User: My target is the tRNA threonylcarbamoyladenosine biosynthesis protein TsaE from Ezakiella.

Target sequence: MKFELKSLDDTTSIAKKIAEILESGDVVFLEGDLGTGKTTFVNEIAKIYGTLAKSPTFSLVNLYDGEKRISHIDLYRLETIDEAYNIGIEEILDDDTIKFIEWPEILGDEPFDLKLTFKYEDGKRVLYLEGDALKRGDF

Starting minibinder: SEEEITKGVDFEEAKQVALKEFHEEYVAIWRKRKRLVRATSSEEKRERYRKQYKINVKMLYLKYKKENQ

Co-folded model of the target and the binder:
């Protein structure tokens, strides 16, 4: 499923739809190159839930409390799944927060409820959605 | 009991085998635990459901070992 993101308003509109379908314990993978809008999207979701999220600058895991609890995890600097296990990723993946995981590729076969892929195509920012969580809403 | 049968099984190893060899069955167990945990505010019940999840994953590992001798 593909959406063109021409402005912050487009991002906010999609973020609202996703926020409506996410449930506690969901795992959301965020793929895409640096600067494609992954962290901005997490901030939009957190704002909708009444939390103000900051991008983690020096921490891999950042927790947010509000209407719904969020774990924002950035795996960019990790090279192996063993490194993720050493920071306790399995306990986080299994907790009751909504997980937003940037750079999830090192997690291999770990299941997800929703995957967002941010790309530039023909100079336009696009977002691809996949996952069983989409069945909960009108997409 | 399944708890006694699985007592000596390492969960991390069992999970990696389940992800590789029984992926669909693992995803079903993973989703079931999330549904059960989500449905209650009792931390005691949540802990029991997380424990049962680990037992169910370890049972997949024992199935794998039996089928592969």

How does this 69-residue binder sit?

Model: All structures and binding outcomes here are computed, not measured. The binder lies against an acidic surface. Its second helix meets target Tyr85, Glu90 and Glu110. Its third crosses the target loops around Asp26 and Pro111 and reaches Asp94, while its fourth approaches target Asp96.

User: Take that as the reference, updated whenever a trial improves on it. Binder Arg31 forms a salt bridge with target Asp132. What is the expected effect of Arg31Glu?

Model: It is expected to enhance binding greatly, and is carried forward. Glu31 now sits near the like-charged target Asp132, so local contacts do not explain the gain. Elsewhere, binder Leu19 leaves target Glu110, and binder Glu12 is no longer close to target Glu90, possibly easing repulsion.

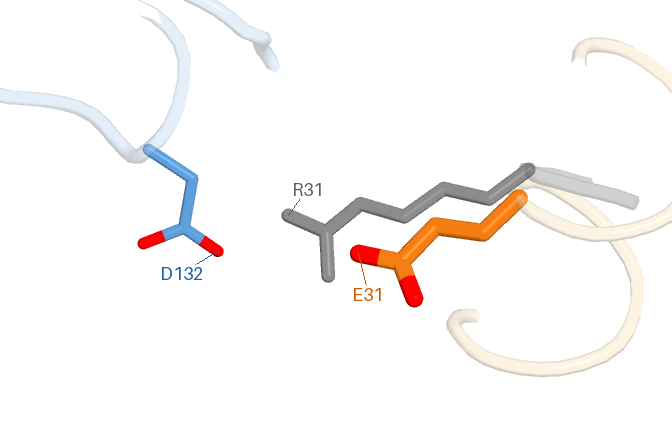
Arg31Glu beside target Asp132, with the old side chain gray, the new one orange and the target blue. Here and below, any dashes link polar atoms that lie close in one sampled model; the text goes by what most predictions agree on, which may be fewer bonds.

User: Binder Arg38 bridges to target Glu23 and Asp26 and hydrogen-bonds to the Ser24 backbone. Binder Arg50 rests on target Asp94, bonding to its backbone. How would you classify Arg38Lys with Arg50Lys?

Model: Predicted binding is decreased, so the reference stays. Lys50 keeps its contacts and adds a bridge to target Asp96, but Lys38 loses target Asp26 and Ser24, and binder Trp30 loses target Val27. Lysine may be unable to serve as many partners as arginine's branched tip, though neither replacement is isolated.

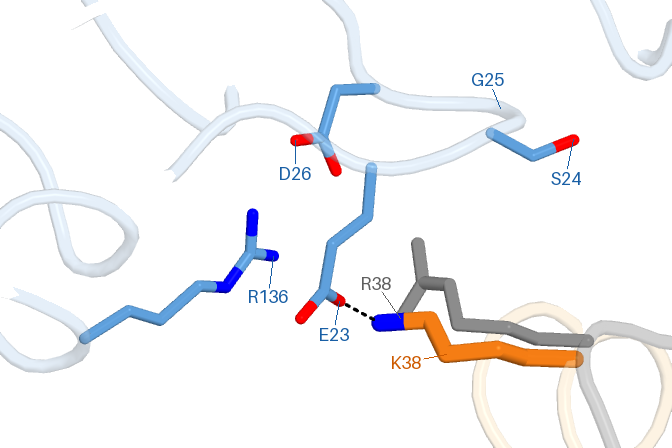
Arg38Lys with target Glu23, Ser24, Asp26 and Arg136.

User: Binder Glu12 lies against target Tyr85, and binder Arg46 pairs with target Asp96. Does Glu12Arg with Arg46Lys weaken or strengthen the grip?

Model: It strengthens the predicted grip, and both replacements join the reference. Each keeps its predecessor's contact. A more positive binder plausibly suits this acidic surface, but the two effects cannot be separated.

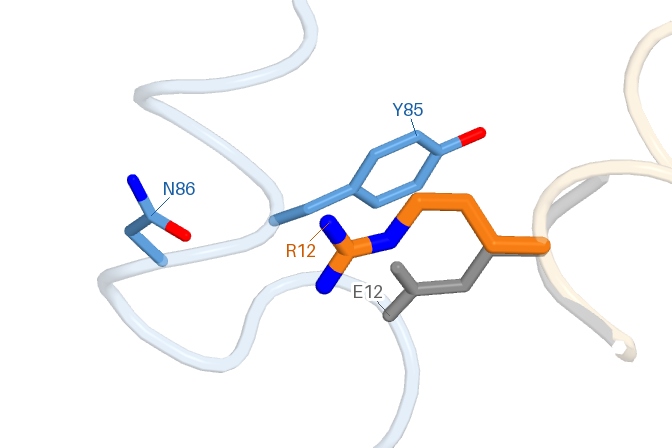
Glu12Arg with target Tyr85 and Asn86.

User: Binder Ser1 and Glu21 have no lasting contact with the target. What should I expect from Ser1Asn with Glu21Tyr?

Model: Essentially no effect on binding is expected, and neither is kept. The new residues also stay clear of the target, which probably explains it.

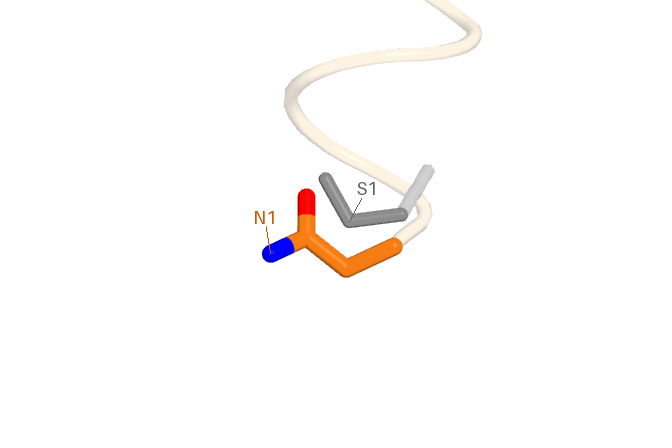
Ser1Asn, with no target residue near enough to draw.

User: Binder Phe11 leans on target Glu90. Is binding increased, decreased or unchanged with Phe11Leu?

Model: Decreased, in the prediction, so Phe11 stays. Leucine only grazes target Glu90, suggesting that the broad ring supplies reach that a smaller hydrophobic group lacks.

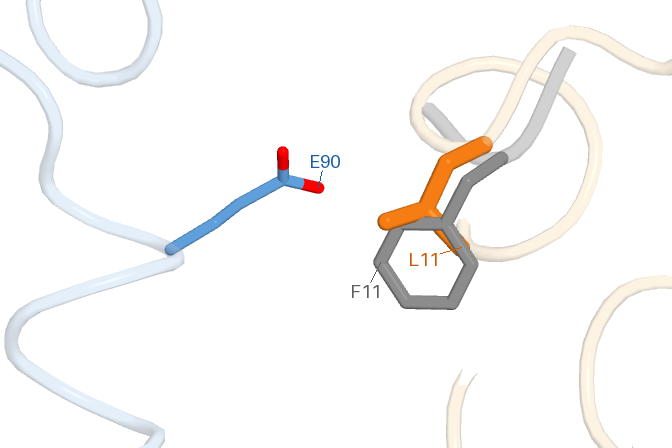
Phe11Leu beside target Glu90.

User: Binder Trp30 nestles against target Val27, Pro111, Phe112 and Asp113. Does Trp30Phe loosen or tighten the grip?

Model: It loosens the modelled grip and is dropped. Of those partners, Phe30 retains only Pro111, probably because one ring cannot span the patch. Hydrogen bonds appear from binder Arg12 to target Asn86 and binder Tyr53 to target Glu90, but apparently do not compensate.

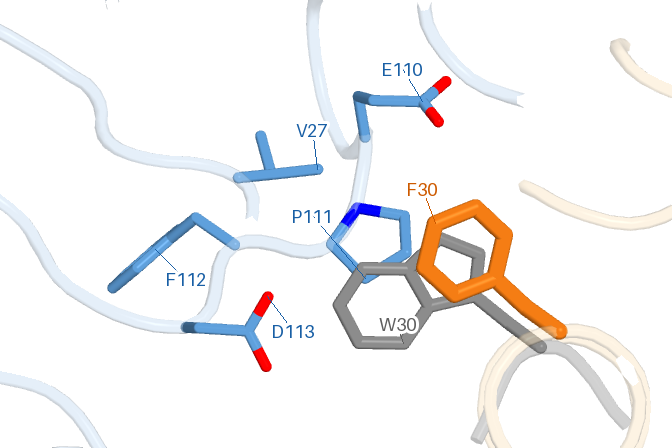
Trp30Phe with target Val27, Pro111, Phe112 and Asp113.

User: Binder Tyr53 rests on target Asp94, while binder Glu21 has no steady partner there or elsewhere on the target. What is the expected effect of Glu21Tyr with Tyr53Lys?

Model: They are expected to enhance binding, and both enter the reference. Lys53 keeps the packing and adds a salt bridge to target Asp94. Binder Arg12 gains a hydrogen bond to target Asn86, and binder Lys46 settles against target Asp96. The new charge pair is the likelier cause, since Tyr21 stays off the interface and showed no benefit alongside Ser1Asn.

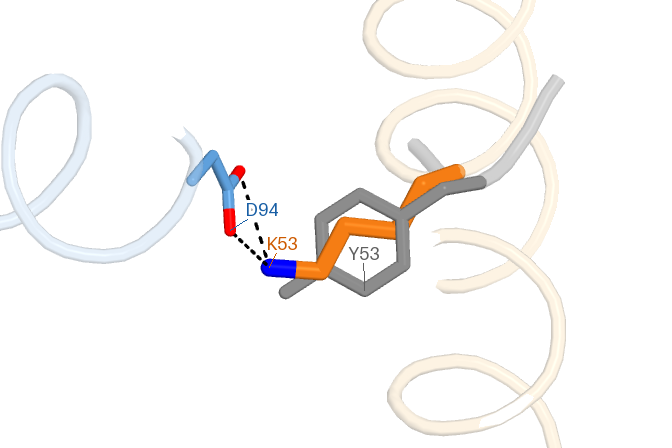
Tyr53Lys beside target Asp94.

User: Binder Arg38 holds target Glu23, Ser24 and Asp26, and binder Lys53 now pairs with target Asp94. Classify Arg38His with Lys53Glu.

Model: Predicted binding is sharply decreased, and neither is kept. His38 merely rests on target Glu23, Glu53 faces the negative target Asp94, and binder Lys15 loses target Glu90. Lost salt bridges and added repulsion could both contribute.

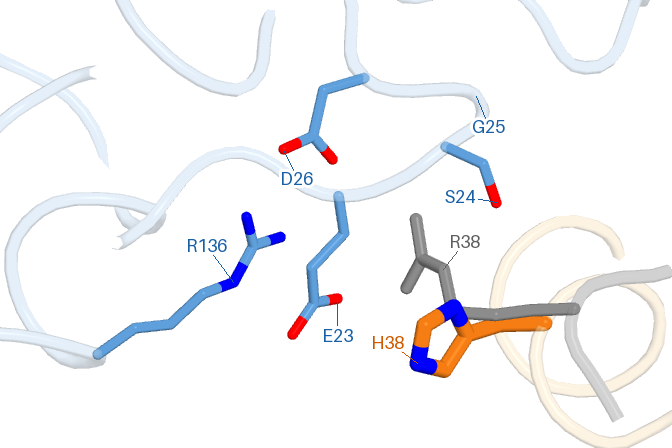
Arg38His with target Glu23, Ser24, Asp26 and Arg136.

User: Binder Trp30 covers the patch around target Pro111, and binder Glu43 sits near the like-charged target Asp96. Does Trp30Asn with Glu43Asn weaken or strengthen the hold?

Model: It greatly weakens the predicted hold, so the reference stands. The variant cannot be placed reliably, leaving its contacts unknown. Losing the large ring is a plausible cause, given Trp30Phe, but Glu43Asn may contribute.

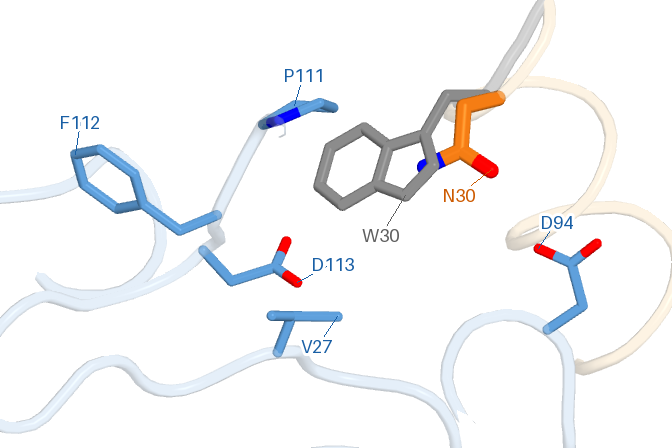
Trp30Asn, overlaid on the reference pose, with target Val27, Pro111, Phe112 and Asp113.

User: Binder Thr6 makes no stable target contact, and binder Val37 just brushes target Asp96. What is expected of Thr6Val with Val37Lys?

Model: They are expected to diminish binding greatly, and are dropped. The binder adopts a different pose, with Val6 still unengaged and Lys37 near the positive target Lys99. Added positive charge may therefore need careful placement, although this trial cannot assign the loss to either replacement.

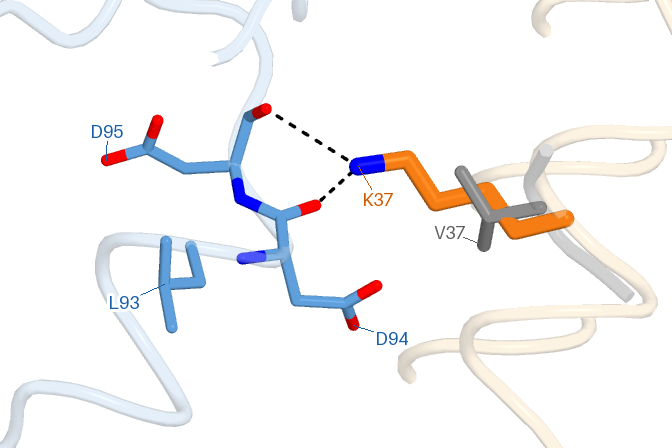
Val37Lys, with the reference binder overlaid on the new pose, near target Leu93, Asp94 and Asp95.

User: Binder Phe11 touches target Glu90, and binder Lys53 bridges to target Asp94. How does Phe11Asn with Lys53Ile classify?

Model: Computed binding is much decreased, so both originals stay. Neither new residue holds a target contact, and binder Lys15 and Lys46 lose packing on target Glu90 and Asp96 respectively, with Lys15 also losing its bridge there. Two helices probably lose support at once.

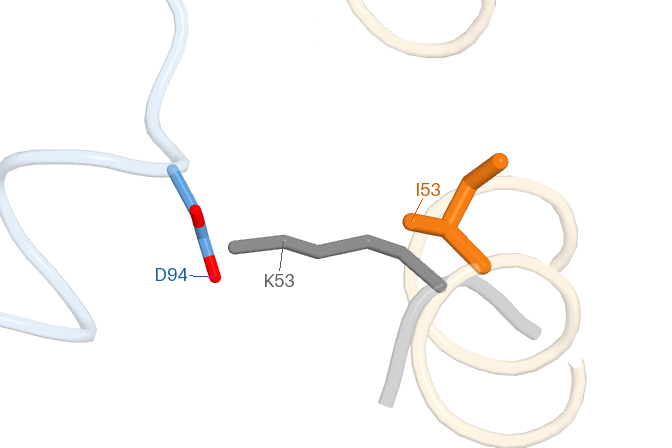
Lys53Ile beside target Asp94.

User: Binder Gln16 hydrogen-bonds to target Tyr85. Does Gln16Leu weaken or strengthen the grip?

Model: It weakens the predicted grip severely, and Gln16 remains. No dependable pose emerges. Leucine is similar in size but its side chain cannot hydrogen-bond, suggesting that the amide helps position the second helix.

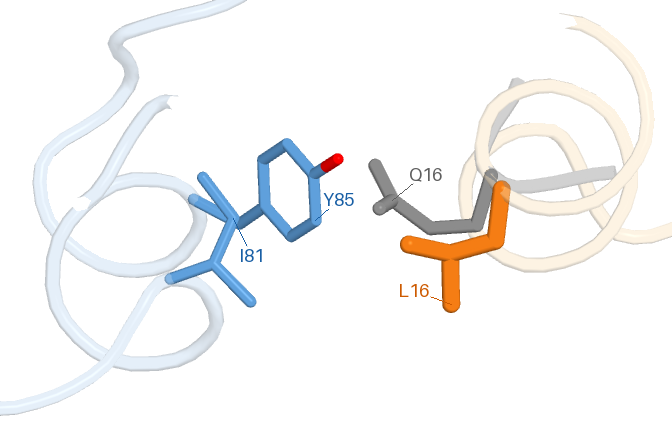
Gln16Leu, overlaid on the reference pose, with target Ile81 and Tyr85.

User: Binder Lys34 bridges target Asp26 and Asp113, close to target Arg136. What effect should Lys34Gln have?

Model: It is expected to diminish binding greatly, and is not kept. Gln34 hydrogen-bonds to target Asp113 and the Gly25 backbone. Binder Arg38 gains a bridge to target Asp113 but loses target Ser24, and binder Arg33 and Lys46 lose packing. Neutral hydrogen bonds seem a poor substitute for a charge between two carboxylates.

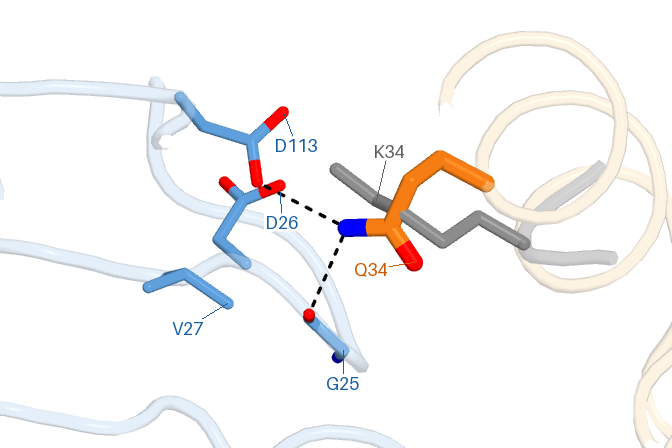
Lys34Gln with target Gly25, Asp26, Val27 and Asp113.

User: Binder Arg12 contacts target Tyr85 and Asn86, and binder Lys34 holds those two aspartates. Classify Arg12Pro with Lys34Arg.

Model: Predicted binding is strongly decreased, and the reference is unchanged. The pose is too uncertain to read contacts. Proline may disrupt the second helix, or the bulkier arginine may fit poorly despite retaining the charge.

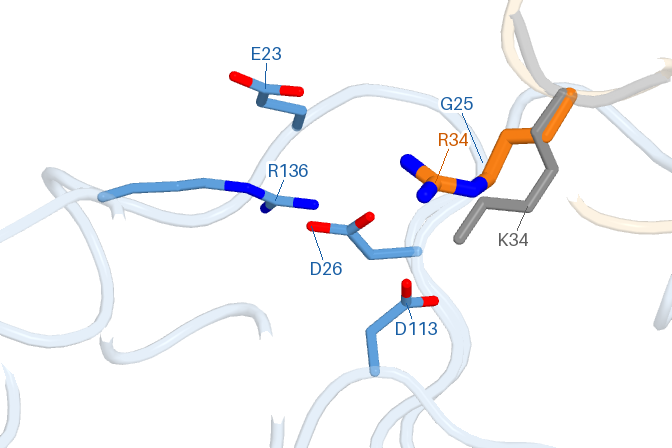
Lys34Arg, overlaid on the reference pose, with target Asp26, Asp113 and Arg136.

User: Binder Tyr26 lies on target Pro111, and binder Lys54 skims target Glu91. Does Tyr26Gln with Lys54Glu tighten or loosen the hold?

Model: It greatly loosens the modelled hold, so neither is kept. There is no trustworthy placement to inspect. Losing ring packing against proline and adding negative charge near an acidic helix are both plausible causes.

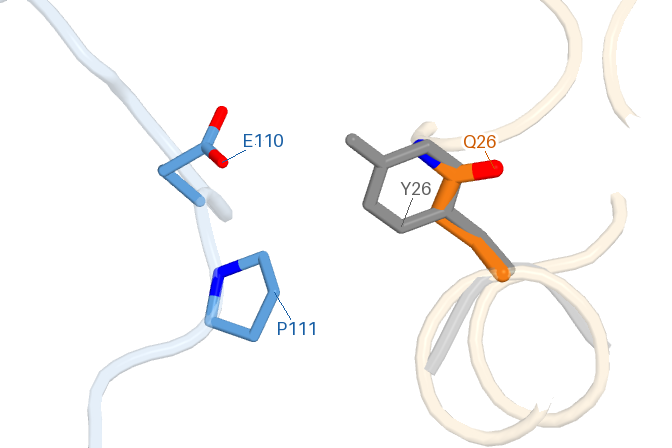
Tyr26Gln, overlaid on the reference pose, with target Glu110 and Pro111.

User: Binder Lys53 both rests on and pairs with target Asp94. What is the expected effect of Lys53Phe?

Model: It is expected to diminish binding, so lysine stays. Phe53 hardly reaches target Asp94, binder Arg12 loses its bond to target Asn86, and binder Lys46 loses packing on target Asp96. A preference for positive charge would fit every variant tried here.

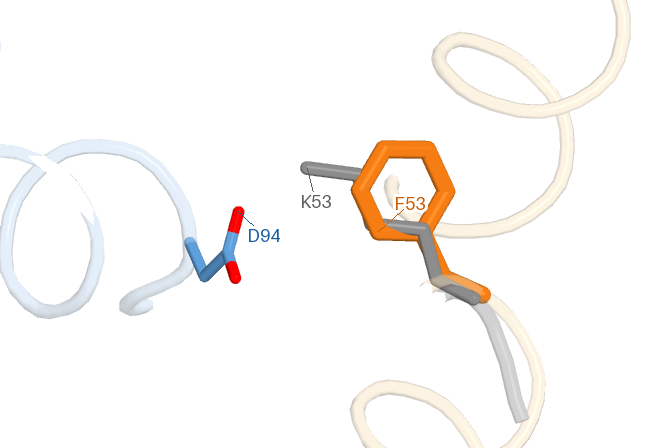
Lys53Phe beside target Asp94.

User: Which design is best overall, and what does this target want?

Model: The best carries Glu12Arg, Glu21Tyr, Arg31Glu, Arg46Lys and Tyr53Lys. Its predicted binding is far better than the start's, with a confidently modelled interface.

Its sequence: SEEEITKGVDFREAKQVALKYFHEEYVAIWEKRKRLVRATSSEEKKERYRKQKKINVKMLYLKYKKENQ

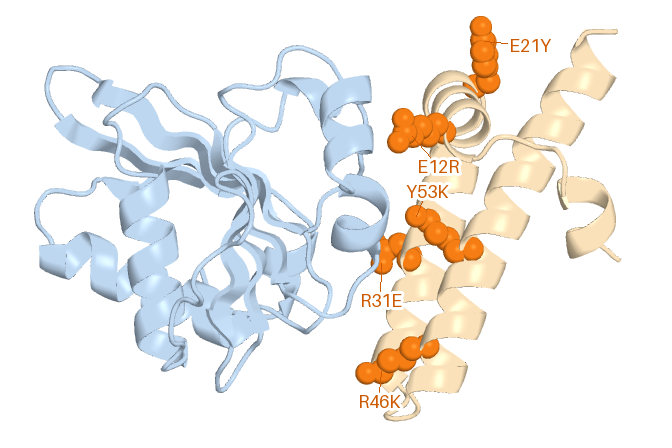
The whole final complex, with the target pale blue, the binder pale orange and side chains that differ from the start as orange spheres.

The predictions favor positive side chains placed against the target's acidic groups: binder Lys15 at target Glu90 and Glu110, Lys34 at target Asp26 and Asp113, Arg38 at target Glu23 and Asp26, and Arg33, Lys46, Arg50 and Lys53 around target Asp94 and Asp96. Binder position 31 is an exception, preferring glutamate to arginine for unclear reasons.

They also favor large rings at binder Phe11 and Trp30, and a hydrogen-bonding amide at Gln16. Support for binder Arg12, Tyr26 and Arg38 is less direct, coming from paired replacements. They argue against shrinking those rings or removing the charge at binder positions 34 and 53, and more tentatively against proline at 12, lysine at 37 and acidic residues at 53 or 54.